# Design review: a minibinder for a Peribacillus minor capsid protein

The target is a minor capsid protein from Peribacillus, possibly a single domain of it.

Target sequence: MKFNTWLIHRCTVIHQNQKVGEDDYGQDIYDDMKVENVPCRFDKLRSSRSPGDTGTDYITSYMLFLGPDSNISLDMKFQDIKDKEGNTVIPGEFIAEEVFPMYGKKKLHHFEVNLKQG

Starting binder: GKTYRLINENDFDRPDALLFLRFENGSLYARLLSRDGDSATIEYLPDPADEDAPARIAVVDLKNRTVTLQ

Predicted structure:
């Protein structure tokens, strides 16, 4: 079994404020860059306890798992999280709050991303 | 063996479901093989980053939301 088999969802990844050119006066032009249909796995977690939290058994958080070629960085946005048949998995827009590159024996294997709802 | 508590949701009702079992300190990439009541048999990868490792078998206790690995 391969890791990509578990990436059963698709999302749109938004790279904000990318330099896309210059105007006639040499001023930089910026725009968002979208990459559609990126293989991913959306996951909803209940942690048993967070640091400093007393009397609460669980905290709910959202995560996204992506392949190594996704070039994920902090403050990137995610939207249109769907299954392979096009059905919405979770509505709305999300922001990369934390990004964890996960390494295998040979190379970068995947990204794990803590999401904040935008 | 060690027993781990599930902290995420998975579809244990879908035949051959591709499962991602999350624990406080780890995770398993698994495929649902069968379900009998509150007992689900899974095939899992011991280390998802080691793609050459053979899959193993475990049983998930759906009532207590635990899995024992060995």
């Amino acid at each position: 079994m391969k890791f990509n088999t578990w990436l059963i969802h698709r999302c749109t990844v938004i790279h904000q404020n990318q330099k896309v050119g210059e105007d006639d006066y040499g001023q930089d032009i910026y725009d968002d860059m979208k990459v559609e249909n990126v293989p991913c796995r959306f996951d909803k977690l209940r942690s048993s306890r967070s640091p400093g939290d007393t009397g609460t058994d669980y905290i709910t958080s959202y995560m996204l798992f992506l392949g190594p070629d996704s070039n994920i960085s902090l403050d990137m946005k995610f939207q249109d999280i769907k299954d392979k048949e096009g059905n919405t998995v979770i509505p709305g827009e999300f922001i990369a709050e934390e990004v964890f590159p996960m390494y295998g024996k040979k190379k970068l294997h995947h990204f794990e991303v803590n999401l904040k709802q935008g | 063996g060690k027993t781990y508590r599930l902290i995420n949701e998975n579809d244990f009702d879908r035949p051959d479901a591709l499962l991602f079992l999350r624990f406080e300190n780890g995770s398993l990439y698994a495929r649902l093989l069968s379900r009998d009541g509150d007992s689900a048999t899974i095939e899992y990868l011991p280390d998802p980053a080691d793609e050459d490792a053979p899959a193993r078998i475990a049983v998930v206790d759906l009532k207590n939301r635990t899995v024992t690995l060995q």

All structures and binding effects here are computational predictions, not experimental measurements.

## 1. D52N

Binder Asp52 sits in a loop and makes no steady contact with the target. Replacing it with asparagine is predicted to be neutral, and the starting design remains the current lead. Asn52 also stays unengaged, which probably explains why losing the charge matters little.

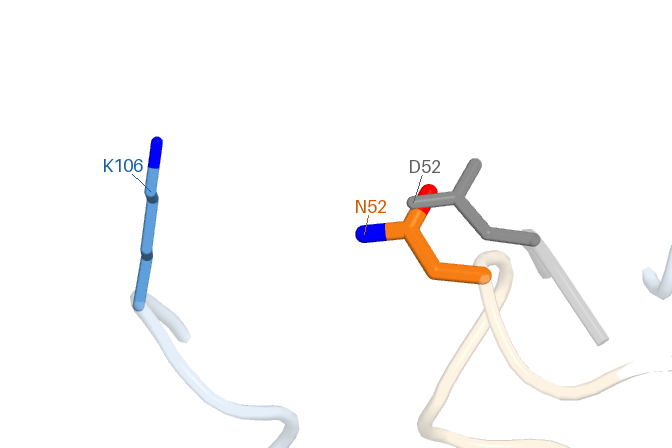
D52N near target Lys106, with the old side chain in gray, the new one in orange and target residues in blue. The close-ups each come from a single predicted structure, whose polar contacts are dashed; the discussion ignores those that don't recur across predictions.

## 2. A30E

Ala30, in binder strand 3, hydrogen-bonds through its backbone to target Trp6. Glutamate here is predicted to be damaging and is not kept. No reliable pose emerges, so the cause is uncertain, but a longer side chain may fit poorly beside the tryptophan.

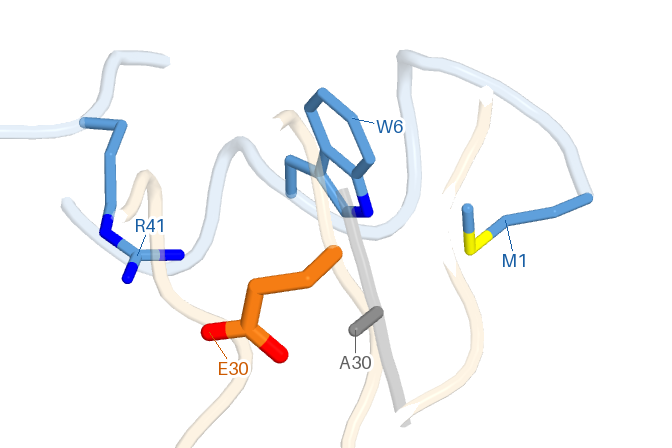
A30E with target Met1, Trp6 and Arg41.

## 3. I7K + L18P + Y29F

Binder loop residue Ile7 forms a backbone hydrogen bond with target Arg46. Leu18, in strand 2, packs against target Thr5 and Ile8 and makes a backbone hydrogen bond to Arg41. Tyr29, in strand 3, rests on target Phe3 and Trp6.

Predicted affinity rises sharply, and this variant becomes the current lead. In a shifted pose, Lys7 lies against target Leu45, Pro18 against Thr5 and Trp6, and Phe29 reaches Phe65 as well as Phe3 and Trp6. Removing the tyrosine hydroxyl may suit this aromatic patch, though the gain cannot be assigned to any one mutation.

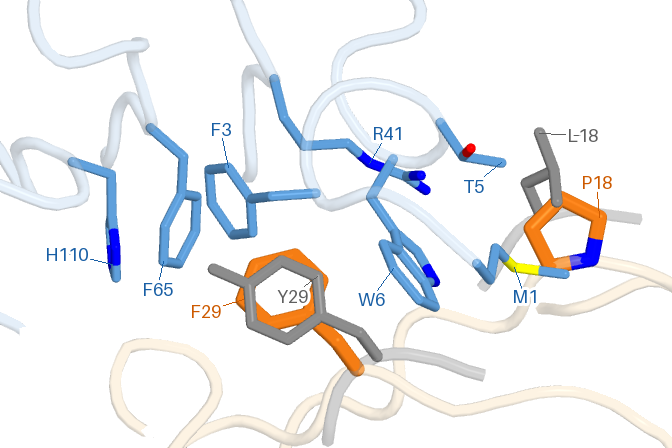
Y29F and L18P among target Phe3, Thr5, Trp6, Arg41 and Phe65.

## 4. P18T + F29I + P48L

Binder Pro18 touches target Thr5 and Trp6, while Phe29 touches Phe3, Trp6 and Phe65. Loop residue Pro48 packs against target Phe3 and makes a backbone hydrogen bond to His109.

The calculation strongly disfavors this combination. The binder docks differently: Thr18 hydrogen-bonds to target Arg41 and Asp43, Ile29 retains only Phe65, and Leu48 meets Met102, His109 and His110. All three positions leave the target's N-terminal helix, and the new contacts apparently do not compensate.

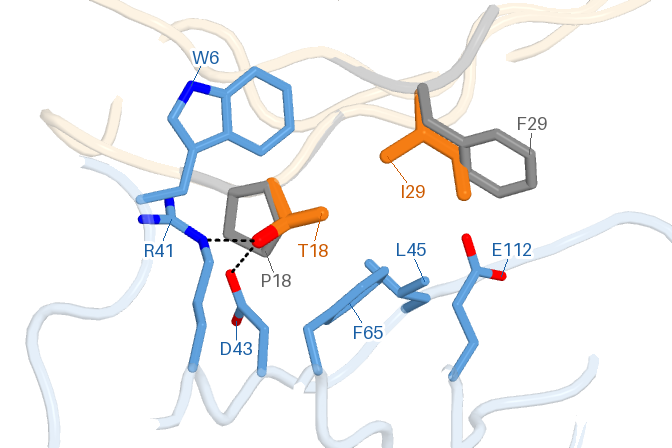
P18T and F29I, with the old binder laid onto the new pose, near target Trp6, Arg41, Asp43 and Phe65.

## 5. P48S

This mutation changes only binder Pro48, which contacts target Phe3 and His109. It is predicted to be deleterious. The pose shifts, and Ser48 merely grazes target His109 and His110. Proline probably offers both a nonpolar surface and a stiffer loop, neither of which serine supplies.

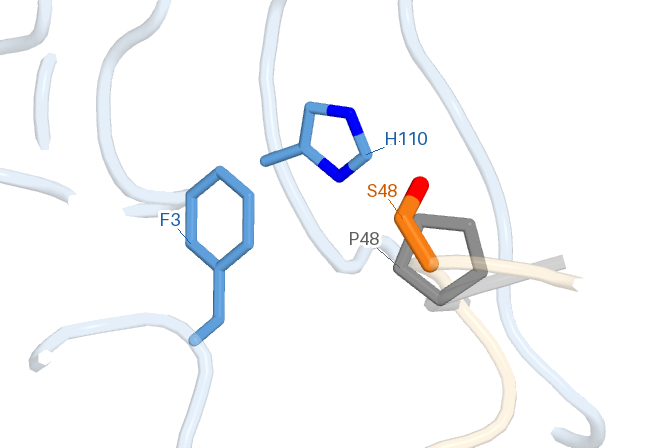
P48S beside target Phe3 and His110.

## 6. F20L + D50E

Phe20, in binder strand 2, packs against target Arg41, Asp43 and Phe65. Loop residue Asp50 only brushes target Lys105.

The pair is predicted to be advantageous and becomes the current lead. Leu20 keeps the same partners, and Glu50 still has little contact with Lys105. Elsewhere, binder Asn8 and Asn10 gain hydrogen bonds to target Asp43 and Arg41, respectively, while Pro48 loses target Phe3. A small change in seating may be responsible, but the mutated residues' own contacts do not explain the gain.

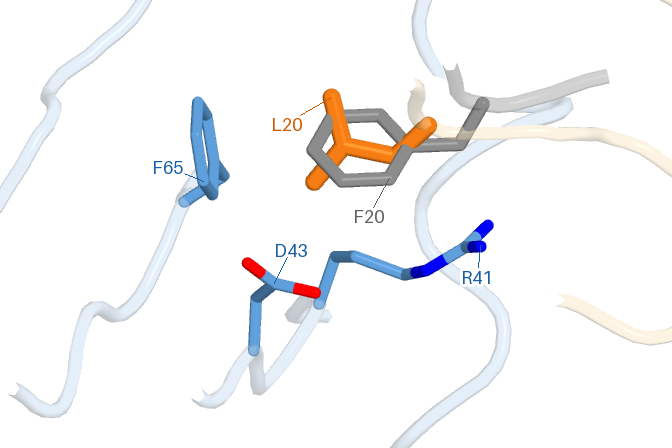
F20L against target Arg41, Asp43 and Phe65.

## 7. P18T + L20F + E24L

In the current lead, Pro18 packs against target Thr5, Trp6 and Ile8, with a backbone hydrogen bond to Arg41. Leu20 touches target Arg41, Asp43 and Phe65, and loop residue Glu24 has no steady partner.

Predicted affinity falls steeply. Thr18 hydrogen-bonds to target Arg41 but loses Ile8, Phe20 keeps the leucine's partners, and Leu24 remains unengaged. Binder Asn10 also loses its bond to target Arg41. Poorer packing at position 18 is a plausible cause, although it is not isolated here.

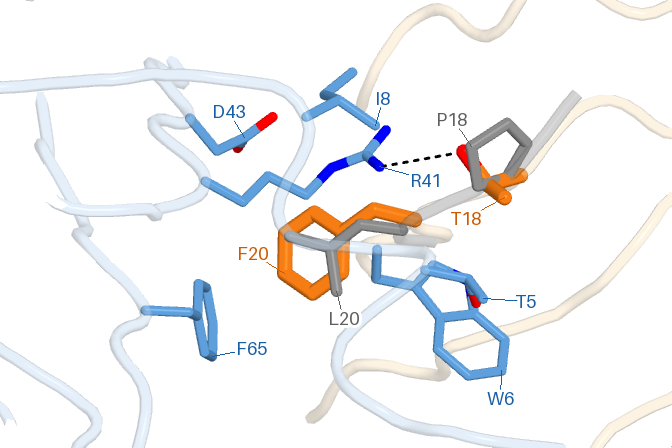
P18T and L20F with target Thr5, Trp6, Ile8, Arg41, Asp43 and Phe65.

## 8. L45F

The binder's Leu45, in strand 4, packs against target Met1. Phenylalanine is predicted to be beneficial, and the variant becomes the current lead. Phe45 touches both Met1 and Trp6 of the target, and binder Arg31 gains contact with Met1. The larger, flat ring probably covers this hydrophobic surface more fully.

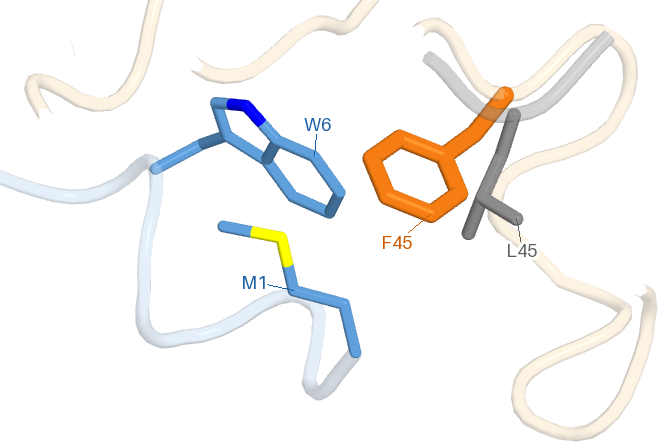
L45F against target Met1 and Trp6.

## 9. L19Q

Leu19, in binder strand 2, makes a backbone hydrogen bond to target Trp6. Glutamine is disfavored by the calculation. The backbone bond survives, but binder Asn10 loses its bond to target Arg41. Leucine may support the binder's own fold, an effect that interface contacts would not reveal.

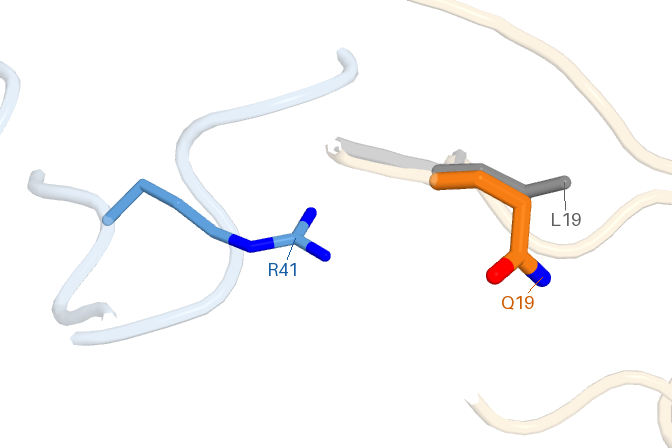
L19Q near target Arg41.

## 10. R22Y + A30L + E50D

Arg22, in binder strand 2, forms a salt bridge with target Asp43 and packs against target Leu45. Ala30 has its backbone bond to target Trp6, and Glu50 lies against target Lys105.

Together the mutations are predicted to be severely damaging. Tyr22 trades the salt bridge for a hydrogen bond and reaches target Met63 and Phe65. Leu30 keeps the backbone bond, and Asp50 forms a salt bridge with Lys105. However, binder Asn8 loses target Asp43, and Lys7 loses target Leu45. Weaker pairing with Asp43 or crowding at position 30 could outweigh the additions.

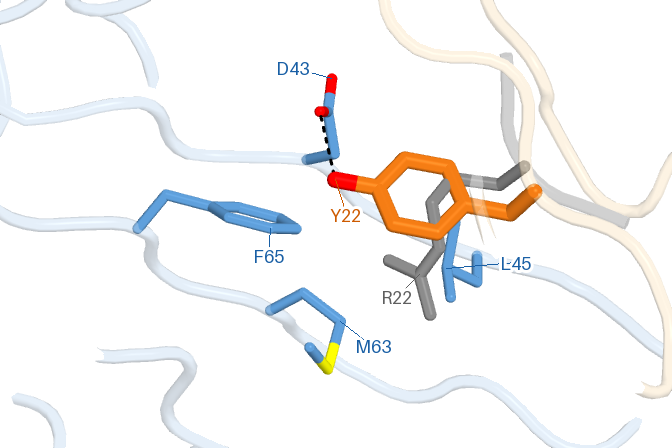
R22Y with target Asp43, Leu45, Met63 and Phe65.

## 11. L20F

Binder Leu20, which rests on target Arg41, Asp43 and Phe65, reverts to phenylalanine. The change is predicted to be tolerated, with no clear gain, so the current lead keeps leucine. Phe20 adds target Met63, while binder Lys7 loses its backbone bond to target Arg46. Either hydrophobic residue appears to fit, suggesting that position 20 alone explains neither the gain in variant 6 nor the loss in variant 7.

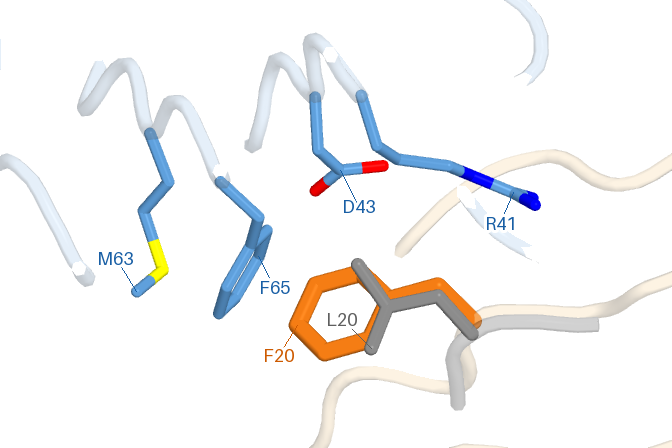
L20F with target Arg41, Asp43, Met63 and Phe65.

## 12. R22Y + E24Y + E50N

Binder Arg22 pairs with target Asp43, Glu24 skims target Ser47, and Glu50 touches target Lys105. With all three replaced, predicted affinity falls. Tyr22 packs against target Asp43, Leu45, Met63 and Phe65, but neither Tyr24 nor Asn50 finds a steady partner. As in variant 10, broader packing comes at the expense of the salt bridge, although the accompanying mutations may share responsibility.

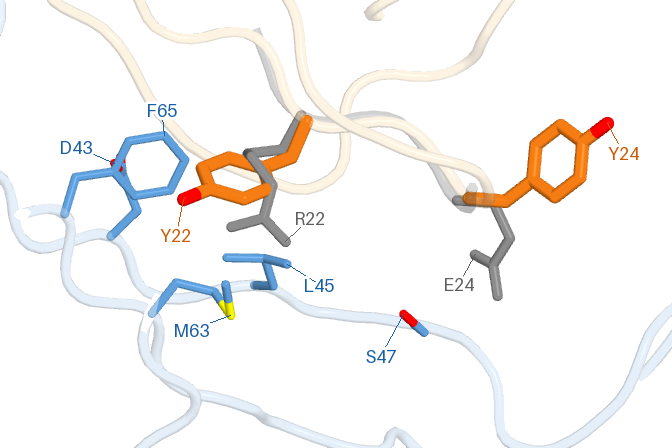
R22Y and E24Y near target Asp43, Leu45, Ser47, Met63 and Phe65.

## 13. L19Y + A30E

Binder Leu19 and Ala30 both hydrogen-bond to target Trp6 through their backbones. The double mutation is predicted to be highly deleterious. Tyr19 and Glu30 make only marginal contact with Trp6, both bonds disappear, and binder Asn8 loses target Asp43. The larger side chains may keep the strands from settling around the tryptophan, consistent with the result for A30E alone.

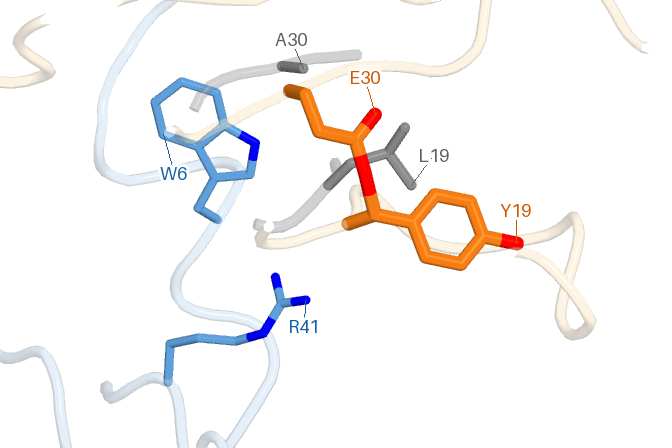
L19Y and A30E beside target Trp6 and Arg41.

## 14. L19Q + F29V

Binder Leu19 makes its backbone bond to target Trp6, while Phe29 packs against Phe3, Trp6 and Phe65. This variant is strongly disfavored by the calculation. Its pose is too uncertain for contacts to be assigned. L19Q is already unfavorable alone, and valine is probably too small to span the aromatic patch.

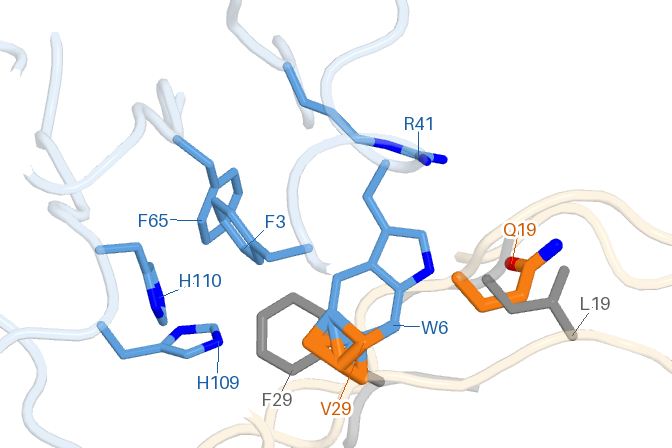
F29V and L19Q near target Phe3, Trp6, Arg41 and Phe65.

## 15. P18Y

Binder Pro18 sits against target Thr5, Trp6 and Ile8, with its backbone bonded to Arg41. Tyrosine is predicted to be damaging. Tyr18 keeps Thr5, Trp6 and the backbone bond but exchanges Ile8 for Met1, which binder Arg31 no longer touches. Proline's compact ring may fit here better, or its rigidity may help shape the strand.

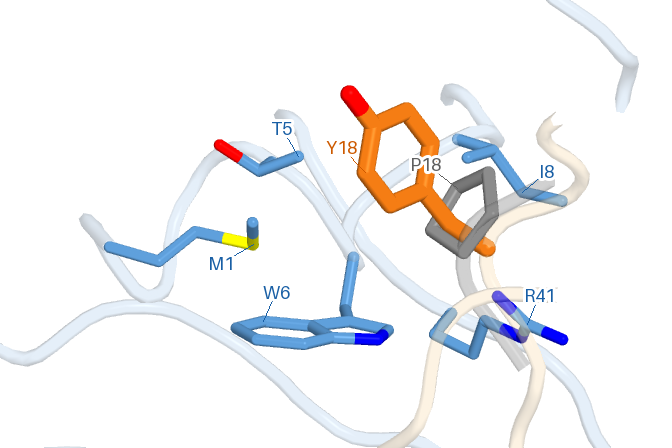
P18Y with target Met1, Thr5, Trp6, Ile8 and Arg41.

## 16. P18S + A30L

Binder Pro18 contacts target Thr5, Trp6, Ile8 and Arg41, and Ala30 bonds to Trp6. Predicted affinity falls markedly with this pair. Ser18 gains a hydrogen bond to the backbone of target Thr5 but loses Ile8, while Leu30 retains the Trp6 bond. Binder Asn10 also loses target Arg41. Either mutation could contribute, since other replacements at both positions are unfavorable on their own.

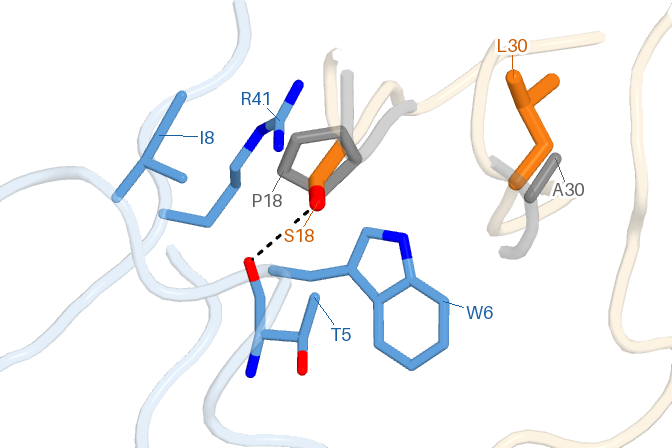
P18S and A30L with target Thr5, Trp6, Ile8 and Arg41.

## What the predictions favor

The best design is variant 8, carrying I7K + L18P + F20L + Y29F + L45F + D50E. Its predicted binding is far better than that of the starting design, and its interface is modelled with confidence.

Final binder: GKTYRLKNENDFDRPDAPLLLRFENGSLFARLLSRDGDSATIEYFPDPAEEDAPARIAVVDLKNRTVTLQ

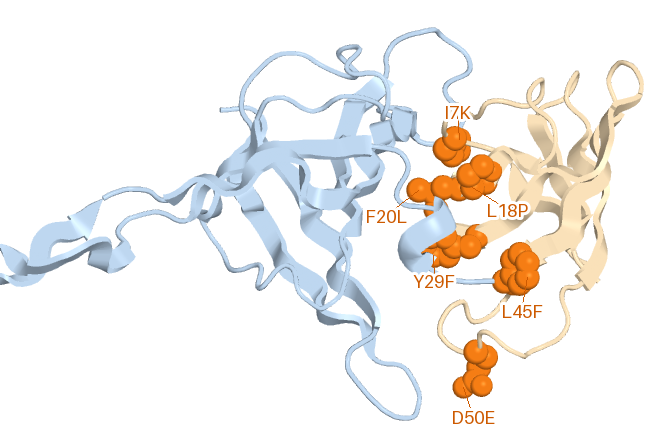
The whole final complex, with the target in pale blue, the binder in pale orange and side chains that differ from the start as orange spheres.

The predictions favor close, nonpolar packing around target Trp6 and its neighbors Met1, Phe3, Ile8 and Phe65. On the binder, this means aromatic rings at 29 and 45 and a compact proline at 18, with leucine at 19 and a small alanine at 30, whose backbones bond to Trp6. Position 20 accepts leucine or phenylalanine.

Along the target's strand from Arg41 to Arg46, the favored design uses polar partners: Asn10 for Arg41, Asn8 and a positively charged Arg22 for Asp43, and the Lys7 backbone for Arg46. In the binder loop facing target His109 and Lys105, proline is preferred to serine at 48, while the evidence for glutamate at 50 is indirect.

The calculations argue against enlarging binder position 30, putting polar residues at 18 or 19, and, from combined mutations only, shrinking Phe29 or replacing Arg22 with tyrosine. Added contacts alone are a poor guide, since several variants gain hydrogen bonds or packing and still lose predicted affinity.